The target is a bacterial polymerase beta nucleotidyltransferase domain-containing protein: MKYGLKDKYLKEIIKVLNGYKEIDEAVLFGSRALGNYKNTSDIDIALKGKSVTNFLTASLKSKIEDESIIPYFFDFIAYDKLNHRDLMEHIDKYGIRIYKRDDN

The starting binder is an antibody Fv, with heavy-chain and light-chain variable domains: VH: QVQLVQSGAEVKKPGASVKVSCKASGYTFTDYHMHWVRQAPGQGLEWMGYIDPEEGETSYHQNFKDRVTMTRDTSISTAYMELSRLRSDDTAVYYCARNLWPETPVFFLAIWGQGTTVTVSS VL: DIVMSQSPSSLSASVGDRVTITCKSSQSLYLKYVKVNLLAWYQQKPGKSPKLLIYWASELESGVPDRFSGSGSGTDFTLTISSLQPEDFATYYCQQTEDGATFGQGTKLEIK

The two are predicted to dock like this:
């Protein structure tokens, strides 16, 4: 169990992310990355990729929350569309990469 | 039971090297950063750096960067700290310590080894 | 390096006393996005390894008696023991984790 998540849920998250060619990397951030999470804490994930849009993040949130066995709420953000320096610095310094696409 | 057990006391001459081991049990060794902290006699705690045991990646405090090497053997859940070119002021108790949470960049040190006394004298 | 300064360097107190130890950081330890402070307190008894008491400046580690409490934010932090017990004779360290893990110089608590 990592980040307050059973291994099966973490593997399912990664499997779902890998199904989207737009996503180059996924970075866990917020309370679950820092360790100060509660059972009800959101799973905060920054998605890196030039083609990741805010529409994709909203669609992904809906898909995972409504169609998977994962019993948590997600907050996906499009890292490359982000124009909030404090949040970008937080993700860069305290975020944990949980997924990276193999280009080959 | 989560436990860190370190190798025994060492006596070294100036200019030598020392390698301290730290065997972990009761948890998934590769999930948590392993830190090394030393304490000279009558002094406070001095953080030396850490290793990420999954990939073997290390980060060293500037004061030790040129003399310390941290390694691990995942097959026996053991971390190592080697300090080279020893000086008399390297005489200290050396501790291994595990992060509170897995893979976090936040270093709260929850589990400590018993310490290894290293004495450097001519 | 972030400098961690503790005060006092030592103190003597009686069983039952309220004791406070302060820690000052050369840089702010507050993470405003998640509203936490990157500070921990440790207890070390003679001949023993350090023991984590408090993390996030104010959260008690499992098994730590509730007579221990932590407070403060930013650069100024306090460890309080509300009613000193004989087993609390030890040296106490604060530790930042904004950049690596730097400890204060320690506060030795002696029982009168």
């Amino acid at each position: 169990m990592k980040y307050g998540l059973k291994d099966k849920y973490l593997k399912e998250i990664i499997k779902v992310l890998n199904g989207y060619k737009e996503i180059d990397e996924a970075v866990l951030f917020g309370s679950r990355a820092l360790g100060n999470y509660k059972n009800t804490s959101d799973i905060d994930i920054a998605l890196k990729g030039k083609s990741v849009t805010n529409f994709l993040t909203a669609s992904l949130k809906s898909k995972i929350e409504d169609e998977s066995i994962i019993p948590y709420f997600f907050d996906f953000i499009a890292y490359d569309k982000l124009n909030h320096r404090d949040l970008m610095e937080h993700i860069d310094k305290y975020g944990i990469r949980i997924y990276k696409r193999d280009d080959n | 039971q989560v436990q860190l057990v370190q190798s025994g006391a060492e006596v070294k001459k100036p200019g030598a090297s020392v390698k301290v081991s730290c065997k972990a049990s009761g948890y998934t060794f590769t999930d948590y950063h392993m830190h090394w902290v030393r304490q000279a006699p009558g002094q406070g705690l001095e953080w030396m750096g850490y290793i990420d045991p999954e990939e073997g990646e290390t980060s060293y405090h500037q004061n030790f960067k040129d003399r310390v090497t941290m390694t691990r053997d995942t097959s026996i859940s053991t971390a190592y700290m080697e300090l080279s070119r020893l000086r008399s002021d390297d005489t200290a108790v050396y501790y291994c310590a595990r992060n509170l949470w897995p893979e976090t960049p936040v270093f709260f040190l929850a589990i400590w080894g018993q310490g290894t006394t290293v004495t450097v004298s001519s | 390096d972030i400098v961690m300064s503790q005060s006092p360097s030592s103190l003597s107190a009686s069983v039952g006393d309220r004791v406070t130890i302060t820690c000052k950081s050369s840089q702010s330890l507050y993470l405003k996005y998640v509203k936490v402070n990157l500070l921990a307190w440790y207890q070390q008894k003679p001949g023993k390894s350090p023991k984590l008491l408090i993390y996030w400046a104010s959260e008690l580690e499992s098994g730590v008696p509730d007579r221990f409490s932590g407070s403060g934010s930013g650069t100024d932090f306090t460890l309080t023991i509300s009613s000193l017990q004989p087993e609390d004779f030890a040296t106490y360290y604060c530790q930042q984790t904004e950049d690596g893990a730097t400890f204060g110089q320690g506060t030795k608590l002696e029982i009168k």

The structures and binding outcomes here are all predictions, with no experiment behind them. Residues are numbered sequentially along each chain, not by an antibody scheme.

The site has three parts. Near the target's N-terminus, Lys2 forms salt bridges with heavy-chain Asp31 and Glu103. In the middle, target Leu34 is surrounded by heavy-chain Trp101 and Val106 and light-chain Val34 and Trp56. Finally, a helical stretch carrying target Asp86, Leu87, His90, Lys93 and Tyr94 meets mainly the light-chain loops CDR-L1 and CDR-L3. Each design is built on the running best, initially the starting Fv, and compared with it.

The first design makes the light-chain swap E98Y in CDR-L3, and is predicted to bind on par with the running best. Glu98 forms a salt bridge with target Lys93 and hydrogen bonds to Lys93 and Tyr94. Tyrosine gives up the salt bridge but has backbone hydrogen bonds to both residues, which suggests that the charge is dispensable. Glu98 stays.

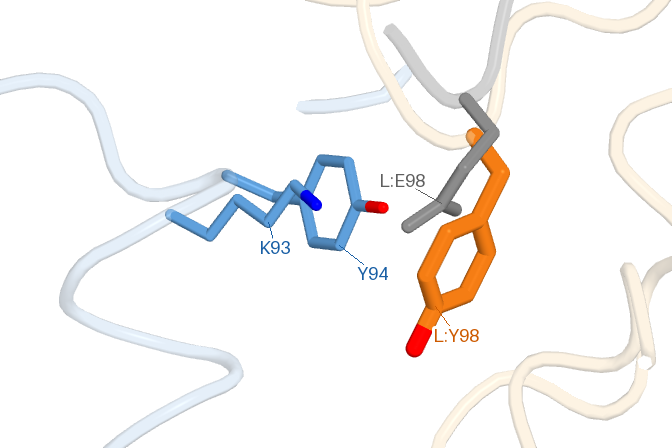
Light-chain E98Y beside target Lys93 and Tyr94, with the old side chain gray, the new one orange and target residues blue. In every panel, a dashed line is a polar contact in that particular model; the text counts only contacts that most of the models share.

Heavy-chain E103Y, in CDR-H3, basically leaves predicted binding where it is. The glutamate pairs with target Lys2 and hydrogen-bonds to Tyr3, whereas the tyrosine lies against both. Elsewhere, heavy-chain Asp31 loses its packing with target Lys2, as does light-chain Val34 with target His90. Trading polar contacts for an aromatic surface appears to break even, and the swap is set aside.

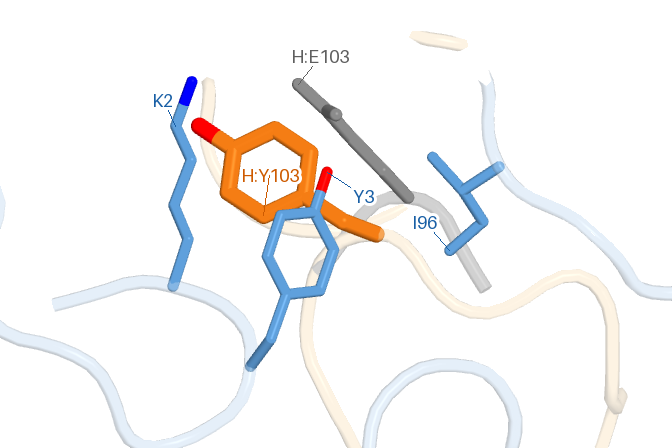
Heavy-chain E103Y with target Lys2, Tyr3 and Ile96.

With heavy-chain E103Y/T104Y, the modelled interaction with the target suffers. Thr104 ordinarily hydrogen-bonds to the backbone of target Ala33, but this variant cannot be placed reliably, so its contacts are unknown. Since E103Y alone is neutral, suspicion falls on T104Y, at least in this pairing: a large ring may not fit so near the target's backbone. The pair is dropped.

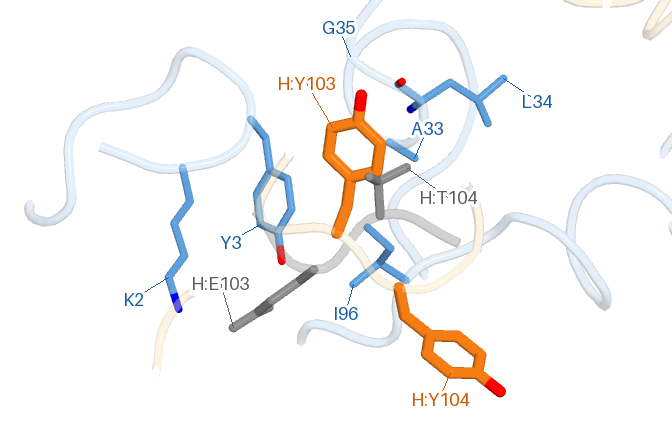
Heavy-chain E103Y/T104Y with target Lys2, Tyr3, Ala33 and Leu34.

In terms of predicted binding, heavy-chain D31E/E103T is neither a gain nor a loss. Both salt bridges to target Lys2 disappear. Glu31, in CDR-H1, instead rests against target Met1 and hydrogen-bonds to its backbone, while Thr103 only grazes target Lys2, Tyr3 and Ile96. Either those bridges are worth little, as is common when water competes for the charges, or the Met1 contact compensates. Neither swap is kept.

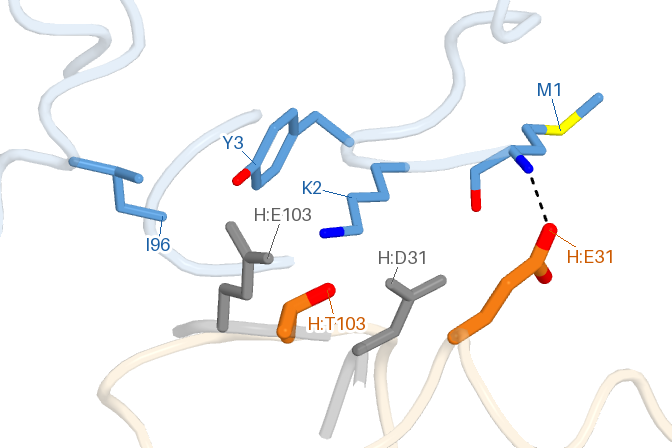
Heavy-chain D31E/E103T with target Met1, Lys2, Tyr3 and Ile96.

The light-chain L31Y variant is expected to bind more weakly than the running best. Leu31, in CDR-L1, sits against target Tyr94. With tyrosine in its place, no trustworthy arrangement of the complex emerges. The longer, stiffer side chain may crowd the target's helix, though there are no contacts to confirm this. Leu31 stays.

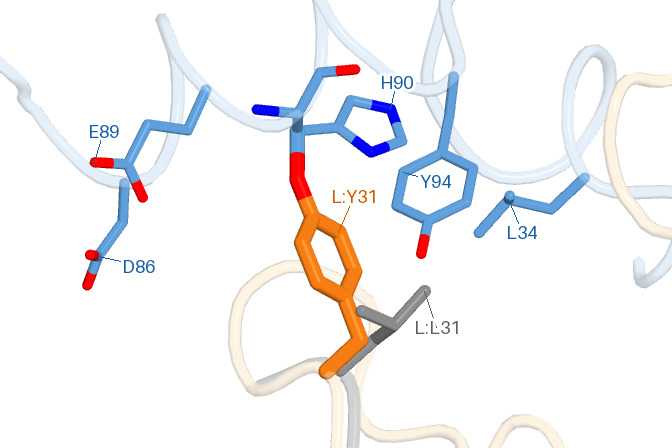
Light-chain L31Y with target Leu34, His90 and Tyr94.

Heavy-chain W101I, in CDR-H3, pushes predicted binding upward. Tryptophan covers target Leu34 and Gly35, while the smaller isoleucine keeps only Gly35. Across the interface, light-chain Tyr33 leaves target Phe29, settles against Asp86 and gains a hydrogen bond to His84. Packing is also lost between heavy-chain Asp31 and target Lys2, and between light-chain Val34 and target His90. Because the swapped residue itself touches less, the benefit may come from letting the Fv seat differently. This design becomes the running best.

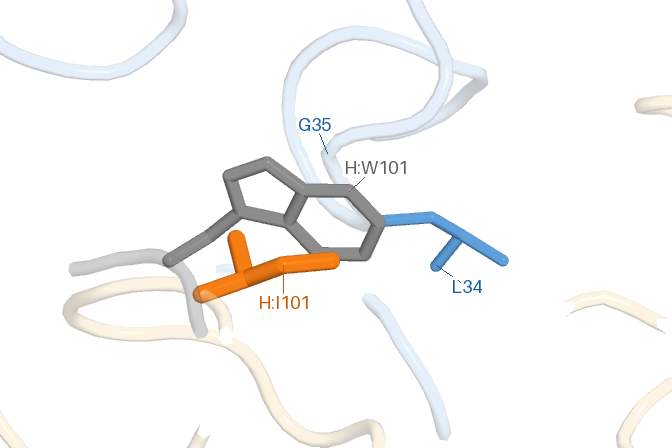
Heavy-chain W101I with target Leu34 and Gly35.

When heavy-chain P105R is added, the computed interaction is essentially unaffected. This CDR-H3 proline packs against target Tyr94, while arginine merely brushes Lys93 and Tyr94. Heavy-chain Val106 gains contact with target Tyr94 and light-chain Leu31 with target Leu34, but light-chain Lys32 loses its salt bridge to target Asp86. These shifts may cancel, and the running best is unchanged.

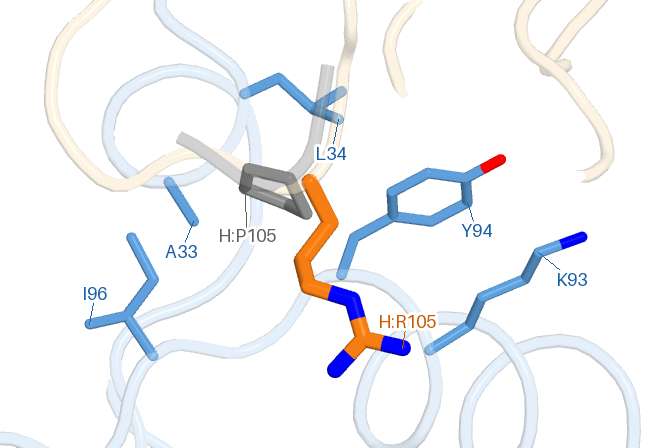
Heavy-chain P105R with target Leu34, Lys93, Tyr94 and Ile96.

For predicted binding, light-chain V34D is neither a step forward nor a step back. Valine, in CDR-L1, touches target Gly30 and Leu34. Aspartate keeps Leu34, lets go of Gly30 and hydrogen-bonds to target His90. The new bond may only repay the cost of drawing a charged group out of water. The design is not carried forward.

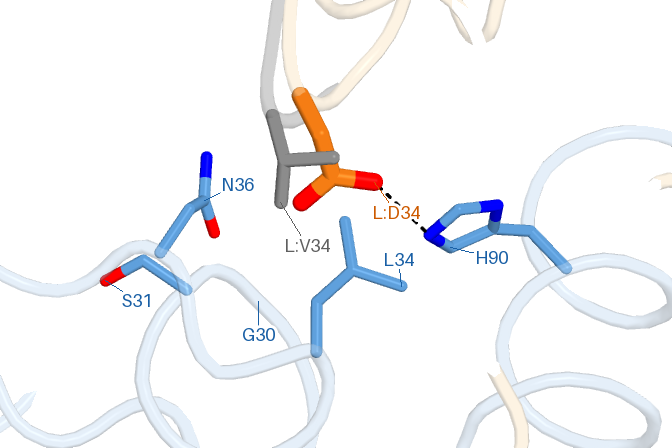
Light-chain V34D with target Gly30, Leu34 and His90.

The light-chain Y33L variant is predicted to show weaker binding than the running best. Tyr33, in CDR-L1, spreads across target Asp86, Leu87 and His90 and hydrogen-bonds to His84. Leucine retains only His90, and the neighbouring salt bridge from light-chain Lys32 to target Asp86 also goes. Hydrophobicity alone seems a poor substitute for the ring's reach, and the swap is dropped.

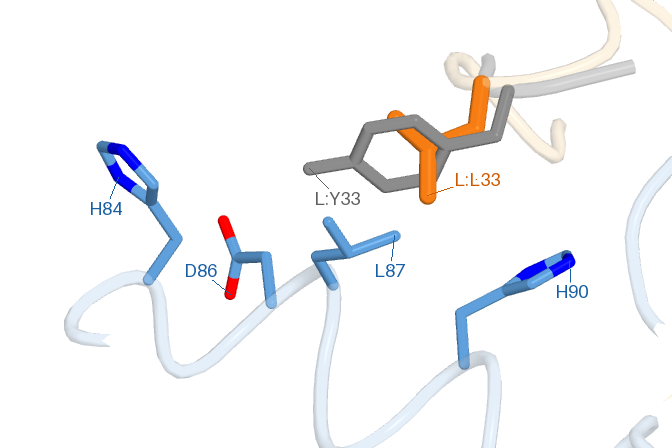
Light-chain Y33L with target His84, Asp86, Leu87 and His90.

At the same position, light-chain Y33N pushes modelled binding downward. Asparagine loses the hydrogen bond to target His84 and scarcely reaches Asp86, Leu87 or His90. New packing of heavy-chain Val106 on target Tyr94 and light-chain Val34 on target His90 does not make up the difference. With both a nonpolar and a polar replacement falling short, tyrosine's size and shape probably matter. Tyr33 stays.

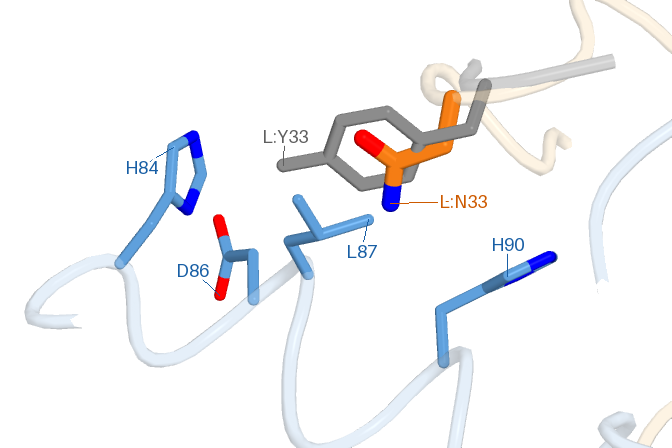
Light-chain Y33N with target His84, Asp86, Leu87 and His90.

The interaction between the target and the heavy-chain T104A variant is predicted to be unaffected. In the running best, Thr104 hydrogen-bonds to the backbone of target Ala33 and Leu34. Alanine forfeits those bonds, but heavy-chain Pro105 gains contact with target Leu34, and Val106 with target Tyr94. Set beside the earlier tyrosine, this suggests that small size matters more here than the hydroxyl. Thr104 is retained.

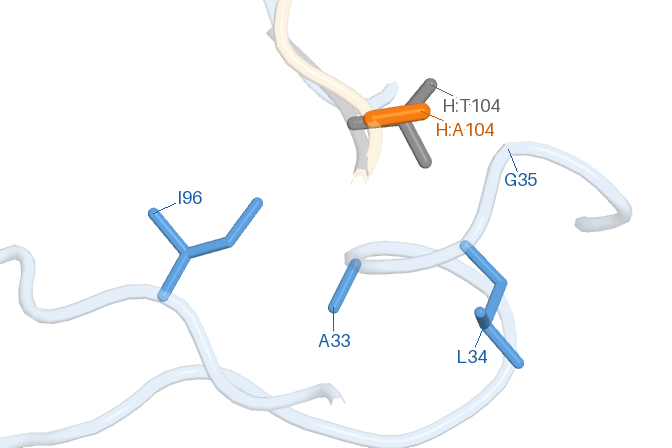
Heavy-chain T104A with target Ala33, Leu34, Gly35 and Ile96.

In terms of expected binding, heavy-chain E103Q/light-chain V36S is neither a gain nor a loss. Gln103 lacks the salt bridge to target Lys2 and only skims Tyr3 and Ile96. In CDR-L1, Ser36 replaces valine's packing against target Asn36 with a hydrogen bond. Meanwhile, heavy-chain Ile101 shifts from target Gly35 to Leu34, and heavy-chain Thr104 loses its bonds to the target's backbone. The separate effects cannot be untangled, and neither swap is kept.

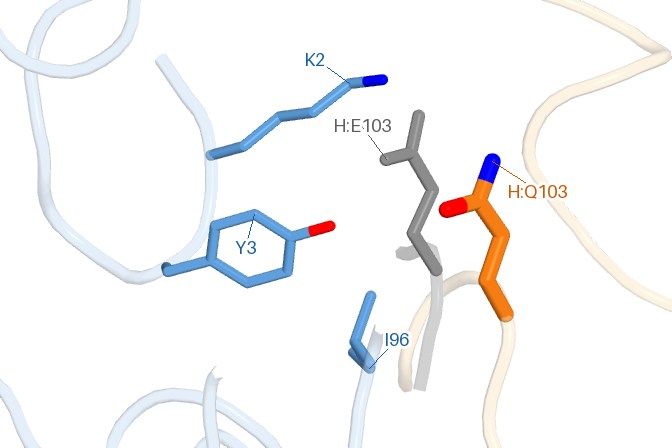
Heavy-chain E103Q with target Lys2, Tyr3 and Ile96.

The heavy-chain E103Y/light-chain V34D variant is expected to bind more strongly than the running best. Tyr103 trades glutamate's polar bonds for packing against target Lys2 and Tyr3, and Asp34 hydrogen-bonds to target His90 while still touching Leu34. Light-chain Leu31 gains contact with target Leu34 as heavy-chain Val106 loses it, and light-chain Tyr33 gives up its bond to target His84.

Each swap is neutral when tried singly, although E103Y is tried alone only with Trp101 present. The gain may therefore depend on the pairing, on Ile101, or on both. The two swaps join W101I in the running best.

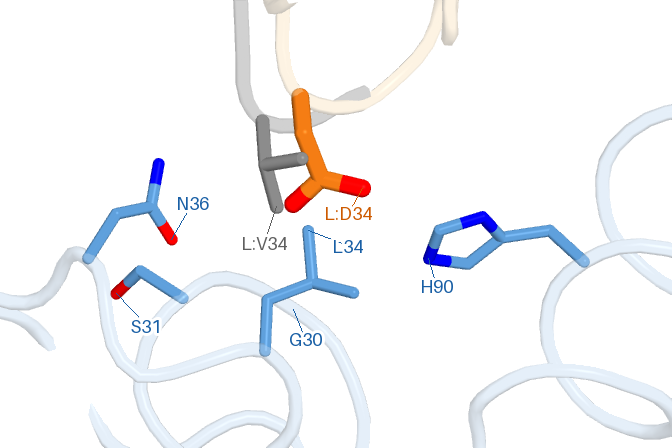
Light-chain V34D with target Gly30, Ser31, Leu34, Asn36 and His90.

Heavy-chain V106I basically moves computed binding nowhere. This CDR-H3 valine is now at the edge of contact with target Leu34 and Tyr94, and isoleucine, one carbon larger, rests against both. Closing a gap apparently need not bring a benefit, and Val106 stays.

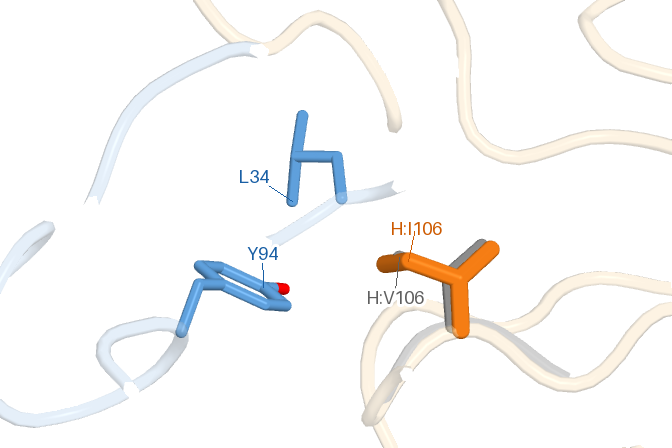
Heavy-chain V106I with target Leu34 and Tyr94.

With heavy-chain P105R tried on the current running best, the predicted interaction benefits. As before, proline's packing against target Tyr94 gives way to an arginine that only brushes Lys93 and Tyr94. Heavy-chain Val106 regains target Leu34, while target Tyr94 loses its contact with light-chain Leu38 and its hydrogen bond with light-chain Glu98. These contacts do not explain the gain. Proline restricts the backbone, so its removal may let CDR-H3 adjust in a way that helps once heavy-chain Tyr103 and light-chain Asp34 are present. The swap is carried forward.

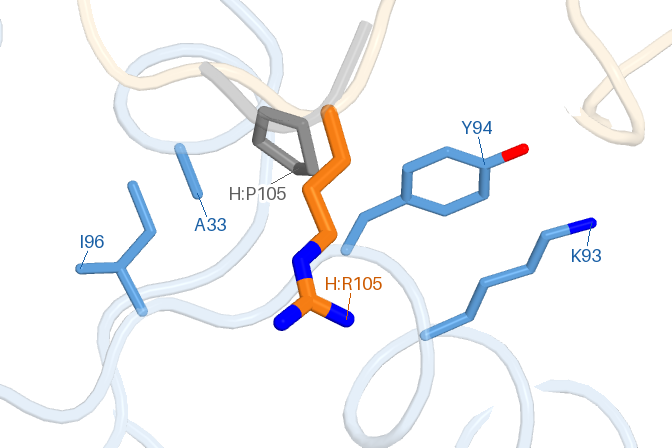
Heavy-chain P105R with target Ala33, Lys93, Tyr94 and Ile96.

In terms of modelled binding, heavy-chain Y103V is a step backward from the running best. Valine still touches target Lys2 and Tyr3, and heavy-chain Glu54 even gains a salt bridge to Lys2, so the contacts alone do not account for the loss. Tyrosine's broader surface may matter in this setting, although smaller polar residues are tolerated here in earlier designs. Tyr103 stays.

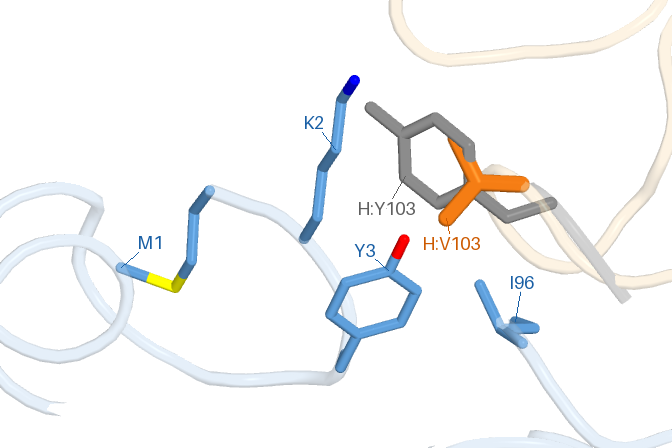
Heavy-chain Y103V with target Met1, Lys2, Tyr3 and Ile96.

The best design overall combines heavy-chain W101I/E103Y/P105R with light-chain V34D: VH: QVQLVQSGAEVKKPGASVKVSCKASGYTFTDYHMHWVRQAPGQGLEWMGYIDPEEGETSYHQNFKDRVTMTRDTSISTAYMELSRLRSDDTAVYYCARNLIPYTRVFFLAIWGQGTTVTVSS VL: DIVMSQSPSSLSASVGDRVTITCKSSQSLYLKYDKVNLLAWYQQKPGKSPKLLIYWASELESGVPDRFSGSGSGTDFTLTISSLQPEDFATYYCQQTEDGATFGQGTKLEIK

It is predicted to bind far better than the starting Fv, with moderate confidence in the modelled interface.

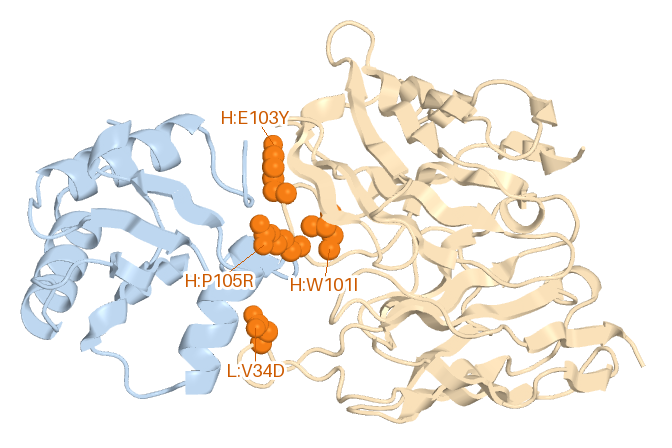
The whole final complex, with the target pale blue, the binder pale orange and the side chains that differ from the start as orange spheres.

Against this target, the predictions favor a binder that gathers hydrophobic side chains around target Leu34 and Tyr94. Light-chain Leu31 and heavy-chain Val106, where isoleucine also serves, reach both, and light-chain Trp56 covers target Leu34 and Asn36. Along the helical stretch, the favored residues are a tyrosine at light-chain 33 against target Leu87 and an aspartate at light-chain 34 hydrogen-bonded to target His90. That aspartate shows a benefit only in company with heavy-chain Tyr103, which lies against target Lys2 and Tyr3. Elsewhere in heavy-chain CDR-H3, the predictions prefer isoleucine to tryptophan at 101, a small residue at 104 and, once the other swaps are in place, arginine to proline at 105.

They disfavor shrinking light-chain Tyr33, placing tyrosine at light-chain 31 or at heavy-chain 104 beside Tyr103, and reducing heavy-chain Tyr103 to valine. The salt bridges to target Lys2 and Lys93 appear replaceable, so fit seems to count for more at this site than charge pairing.